Designing a minibinder for a bacterial deaminase-reductase domain protein

The target is a bacterial bifunctional deaminase-reductase C-terminal domain-containing protein from Bacteroidales.

Target sequence: MGFMLFSDKGMARIRIVMAITLDGFLPKQEEKFMQWLMEEPRKGFPYWKEKASFQINELYGIIDLSDMIRRFSADCICQTIIHDKNSADYADGLFQYNLVDEMVLYTLPISYGKGFSLMDSIGKHHWQLRSFKLYPNGISRLVYEKRRM

Starting binder sequence: MSEELRKVREEVRKVLEKHGVKWKDTKEWSYDEAWRMLATLMLLIHKVKDPEEQRELQKLAVRFLRALREEAER

Folding the sequences together gives this model.
Amino acid sequence: MGFMLFSDKGMARIRIVMAITLDGFLPKQEEKFMQWLMEEPRKGFPYWKEKASFQINELYGIIDLSDMIRRFSADCICQTIIHDKNSADYADGLFQYNLVDEMVLYTLPISYGKGFSLMDSIGKHHWQLRSFKLYPNGISRLVYEKRRM
Amino acid sequence: MSEELRKVREEVRKVLEKHGVKWKDTKEWSYDEAWRMLATLMLLIHKVKDPEEQRELQKLAVRFLRALREEAER
Repeated sequence: MGFMLFSDKGMARIRIVMAITLDGFLPKQEEKFMQWLMEEPRKGFPYWKEKASFQINELYGIIDLSDMIRRFSADCICQTIIHDKNSADYADGLFQYNLVDEMVLYTLPISYGKGFSLMDSIGKHHWQLRSFKLYPNGISRLVYEKRRM
Repeated sequence: MSEELRKVREEVRKVLEKHGVKWKDTKEWSYDEAWRMLATLMLLIHKVKDPEEQRELQKLAVRFLRALREEAER
């Protein structure tokens, strides 16, 4: 508990966990692949919920987050999981303010052709691939960290 | 300490105690202790299984956070 307050080792990190179609759109919650991600305890979203230190959402404004991440240690992970338009809109704000340090991307083996775009939010940044997994159902999971300049 | 910060801090202390976390209630508070208290609340919130309870506690955490920021600006 006390080790999470004020650290010279840097600031808390922000992670976004999201699923996309092959062509970069927000998958519908009714998709069997999305249901699998939401329910699978070791491979899907529940795994990342267990790993994070704090969940963040639209209740936390950008100024609120800035205060929090400066106060908490670099071991602390503040996370949001994109599963609907509201959480996608929140994550867009995090990307636009250049607050995202890590991105967990699940690519679903479907394409929509059109829809609610998630790719426009990510912006112009360089990312370092840290992890890759391919699952038997055709979902891939990539973990990217924002590249330091 | 503002009246809002005092009220929300006491509410957070009660929530922590309800979940088995004893927090020393001193009249001499500090920003460092209050931020540690907020961090403790947020760790608790992360482990709460009921989504509606989790969201209500998140609202309390945000209220505490904003009261701390406002106090620092006085």

Every structure and binding outcome described here is a computer prediction, not a measurement.

1. What happens when the binder's third helix takes K to E at position 59 and V to L at position 62? The pair is predicted to be very damaging. In the starting baseline, both residues rest on the target's L59, and V62 also meets its Y60. The new design has no reliable placement, so neither mutation can be singled out.

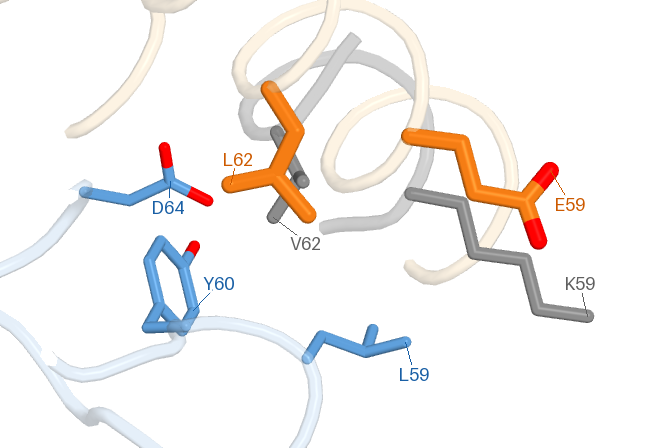
Binder mutations V to L at 62 and K to E at 59 near target L59, Y60 and D64, with old side chains gray, new ones orange and target residues blue. Throughout, dashed lines are the polar contacts of just the one model drawn; the description keeps to bonds found in a majority of the models.

2. What about R to K at position 36 and M to V at 42, both in the second helix, with R to K at 66 in the third? Predicted binding is reduced. K36 reaches the target's F6, but V42 keeps only F54 and F72, losing the methionine's hold on target Y60 and M68. K66 still touches target D64, without the salt bridge. Either loss could matter.

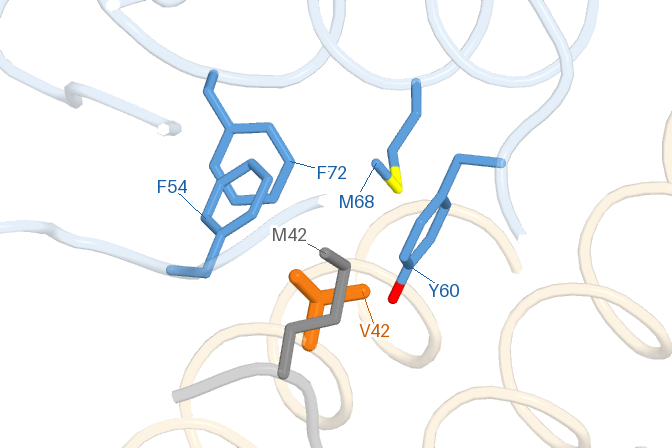
M to V at binder position 42, with target F54, Y60, M68 and F72.

3. How do L to Q at position 43, in the second helix, and R to E at 66 fare? They come out behind in the prediction. Q43 retains the target's F54 but lets go of its M1. E66 replaces a salt bridge to target D64 with a nearby like charge, and repulsion is a plausible cost.

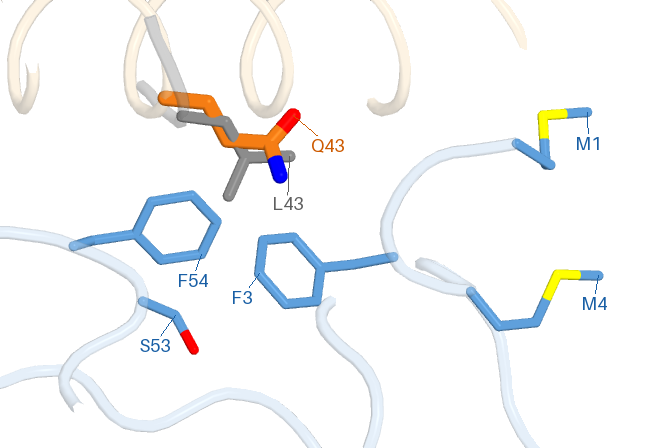
L to Q at binder position 43, with target M1, F3, M4, S53 and F54.

4. Suppose we make L to A at position 43 and V to A at 62? This is predicted to strengthen binding, and the design becomes the baseline. A43 only grazes the target's F54, while A62 keeps the valine's contacts with target L59 and Y60. Binder A61 now meets Y60 too, and L38 reaches target F72, although R69 loses its salt bridge to target D67. Smaller side chains may let the helices settle closer.

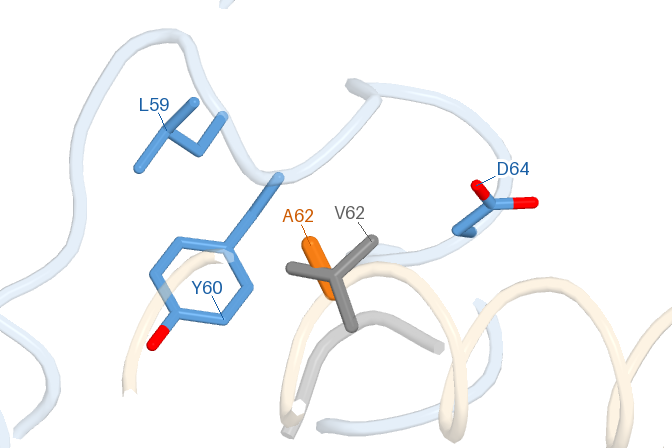
V to A at binder position 62, with target L59, Y60 and D64.

5. Next, what of I to Q at position 45, in the second helix, and R to A at 69, in the third? The combination is predicted to be harmful. Q45 trades a glancing touch on the target's Y60 for a hydrogen bond to its Q55 backbone. A69, however, gives up the arginine's contacts with target I63 and D67 and its salt bridge to D64. Binder H46 also loses its grip on target K49 and S53. The losses seem to outweigh the new bond.

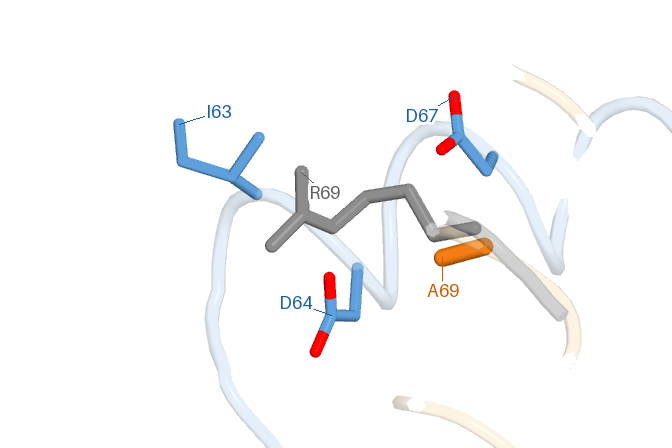
R to A at binder position 69, with target I63, D64 and D67.

6. What follows from R to I at position 55 and A to F at 62, both in the third helix? The design falls far behind in the prediction, with no dependable binding arrangement. Isoleucine cannot reproduce the salt bridge from R55 to the target's E58, and phenylalanine may crowd the spot where A62 meets target L59 and Y60.

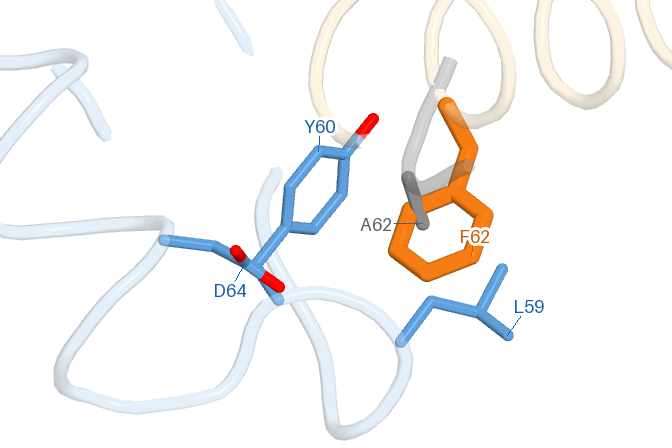
A to F at binder position 62, with target L59, Y60 and D64.

7. And A to V at position 43, with L to Q at 65 in the third helix? Predicted binding is sharply reduced, and the binder's position becomes uncertain. A43 only brushes the target's F54, whereas binder L65 lies against target D64 and M68. Making that greasy contact polar is a likely problem, though the valine may contribute.

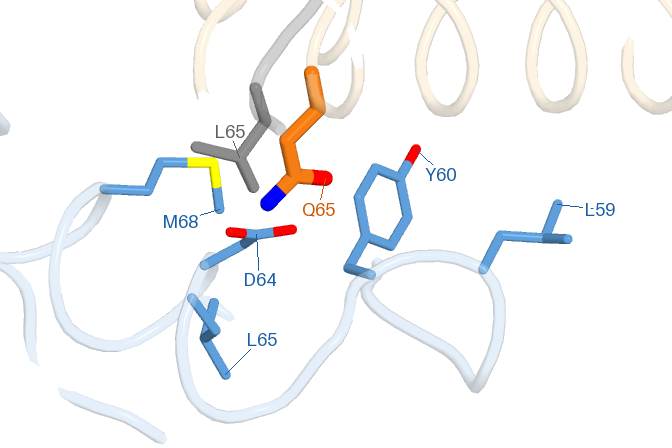
L to Q at binder position 65, with target L59, Y60, D64, L65 and M68.

8. Where do I to V at position 45 and K to R at 59 leave us? They are predicted to weaken binding. V45 loses the isoleucine's faint contact with the target's Y60, R59 leans on target L59 as the lysine does, and binder H46 slips off target S53. These small shifts do not clearly explain the result.

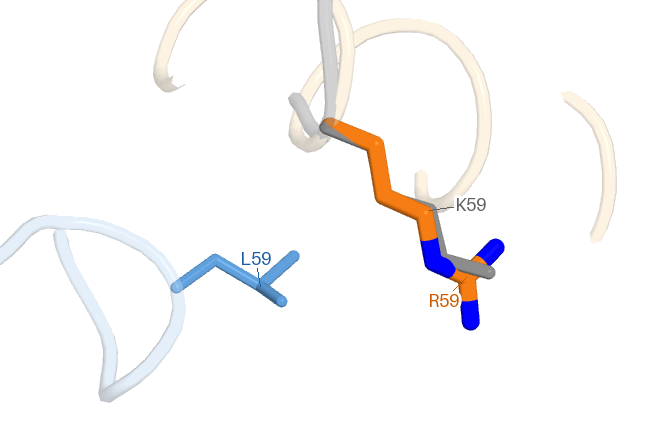
K to R at binder position 59, with target L59.

9. What do we get from A to Y at position 39, in the second helix, and R to N at 69? The pair is predicted to be tolerated, with no clear gain, so the baseline stays. Y39 extends the alanine's contact with the target's F72 to F3, F54 and C76, while binder M42 loses F72. N69 swaps the salt bridge to target D64 for hydrogen bonds to its side chain and backbone. Gains and losses may cancel.

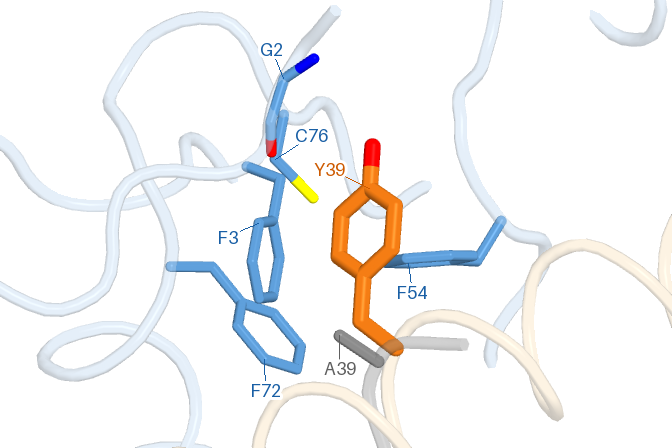
A to Y at binder position 39, with target G2, F3, F54, F72 and C76.

10. How about W to Q at position 35, in the second helix, with A to F at 39 and L to N at 65? Together they are predicted to be severely harmful, and no trustworthy complex emerges. In the baseline, W35 covers the target's M68 and R71, A39 touches its F72, and binder L65 meets its D64 and M68. Since a ring at 39 is tolerated in design 9, the polar replacements around M68 are the likelier cause.

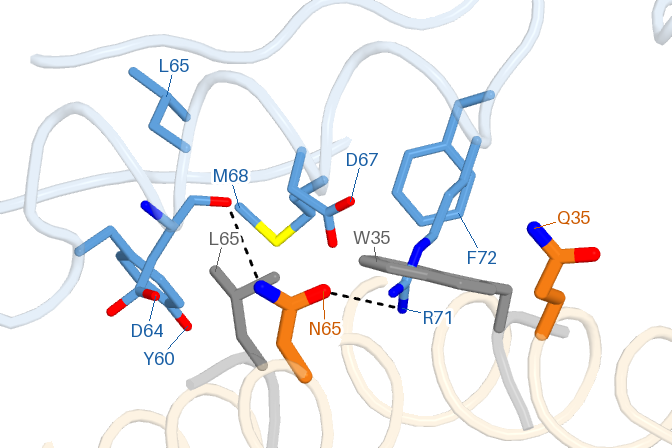
L to N at binder position 65 and W to Q at 35, with target Y60, D64, L65, D67, M68, R71 and F72.

11. What is the effect of W to H at position 35, M to V at 42 and A to V at 62? Predicted binding drops steeply, and the binder finds no convincing position. The mutations shrink the ring over the target's M68 and R71, shorten the side chain among its F54, Y60, M68 and F72, and add bulk beside its L59 and Y60. Their effects cannot be separated.

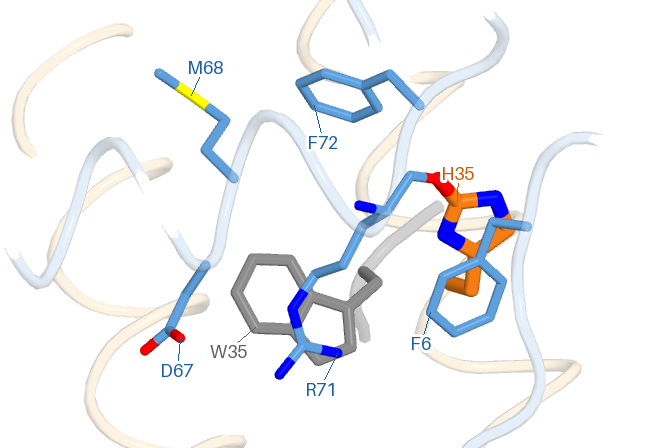
W to H at binder position 35, with target F6, D67, M68, R71 and F72.

12. Now take W to E at position 35, M to F at 42 and A to M at 62: what results? The set is predicted to be strongly damaging. E35 forms a salt bridge with the target's R71 but leaves its M68. F42 loses target Y60, M62 shifts from target L59 toward D64, and binder A61 also comes off Y60. New charge pairing, including binder R69 with target D67, apparently cannot repay the lost packing.

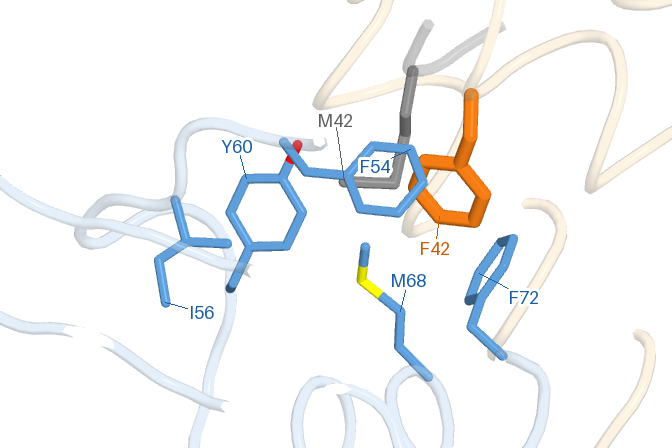
M to F at binder position 42, with target F54, I56, Y60, M68 and F72.

13. What comes of R to E at position 36 and H to N at 46, both in the second helix? This design comes out ahead in the prediction and is the new baseline. R36 has no lasting target contact, whereas E36 lies against the target's F3 and M4 and hydrogen-bonds to their backbone. N46 keeps the histidine's backbone bonds to target K49 and A52 and adds a bond to Q55. Either set of new bonds could help, even as binder L38 and M42 leave target F72.

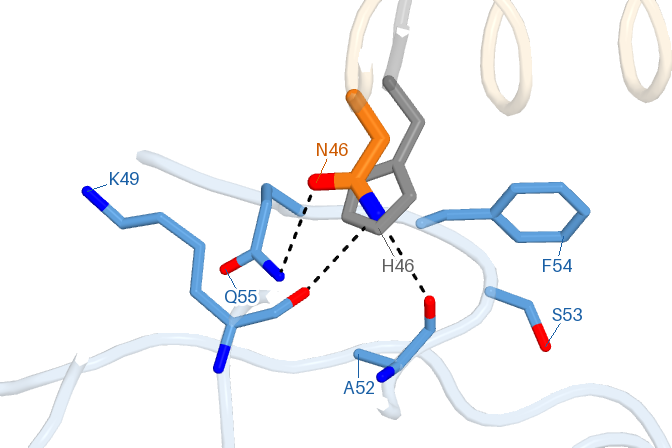
H to N at binder position 46, with target K49, A52, S53, F54 and Q55.

14. How does W to Y at position 35 do alongside K to E at 59? Predicted binding is essentially unchanged, and neither mutation is kept. Y35 matches the tryptophan's contacts with the target's M4, M68, R71 and F72, and E59 still rests on target L59. In hindsight, this points toward L62 as the trouble in design 1, though the baseline differs.

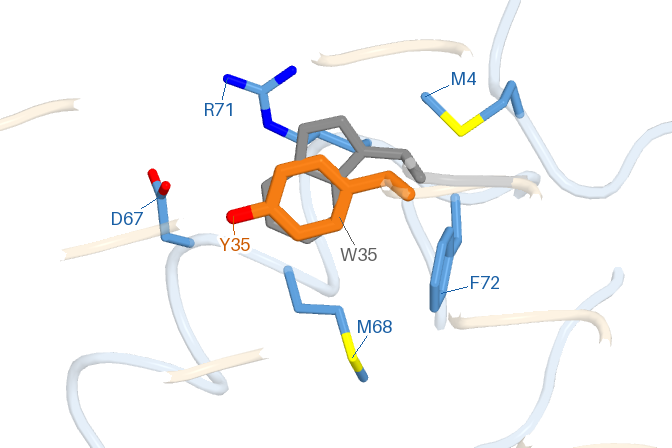
W to Y at binder position 35, with target M4, D67, M68, R71 and F72.

15. What if W to Y at position 35 comes with A to M at 43 and, in the third helix, Q to H at 58? The trio is predicted to be advantageous and becomes the baseline. Y35 holds the target's M68, R71 and F72 but not M4, and M43 meets target F3 and F54, as the alanine does. H58 exchanges a hydrogen bond to target N57 for one to Y60, and nestles against Q55 and Y60. Binder N46 now bonds to the target's S53 backbone instead of its former partners. Given design 14, the gain probably involves M43, H58 or both.

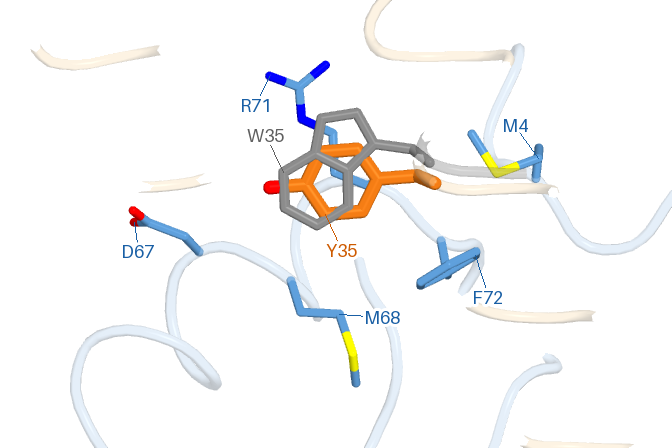
W to Y at binder position 35, with target M4, D67, M68, R71 and F72.

16. What about D to Q at position 32 and T to S at 40, both in the second helix, with A to M at 62? These are predicted to weaken binding. Q32 firms up a slight contact with the target's F6, while S40 loses a marginal one with its F3. M62 again leaves target L59 for D64, and binder Y35 and L38 come off target M68. Bulk at 62 may be displacing the binder.

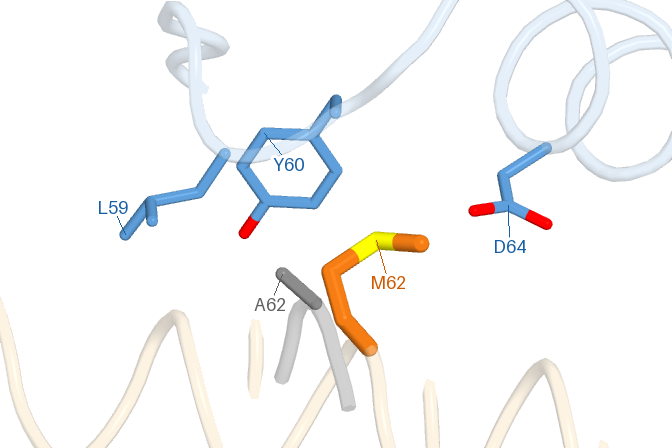
A to M at binder position 62, with target L59, Y60 and D64.

Design 15 is the best overall, with a confidently modelled interface and predicted binding far better than the start. It differs from the start at Y35, E36, M43, N46, H58 and A62, although E36 is not among its steady contacts.

Final binder sequence: MSEELRKVREEVRKVLEKHGVKWKDTKEWSYDEAYEMLATLMMLINKVKDPEEQRELHKLAARFLRALREEAER

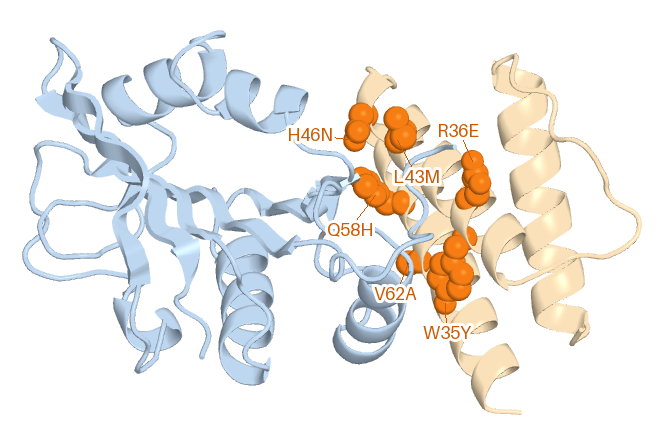
The whole final complex, with the target pale blue, the binder pale orange and side chains that differ from the start as orange spheres.

So what does this target want? The predictions favor nonpolar cover for its F3, F54, Y60, M68 and F72. On the binder, that means a large aromatic, W or Y, at 35, methionine at 42, leucine at 65 and a small alanine at 62. Position 39 accepts alanine or tyrosine, and both alanine and methionine at 43 appear in improved designs.

Around this core, the predictions favor hydrogen bonds from binder N46 to the target backbone and from H58 to target Y60. They also favor keeping binder R55 against target E58, and R66 and R69 against target D64, though a hydrogen-bonding asparagine is tolerated at 69. They argue against bulk at 62, polar residues at 65, Q, H or E at 35, and a negative charge at 66. Because every design combines mutations, each of these preferences remains an inference.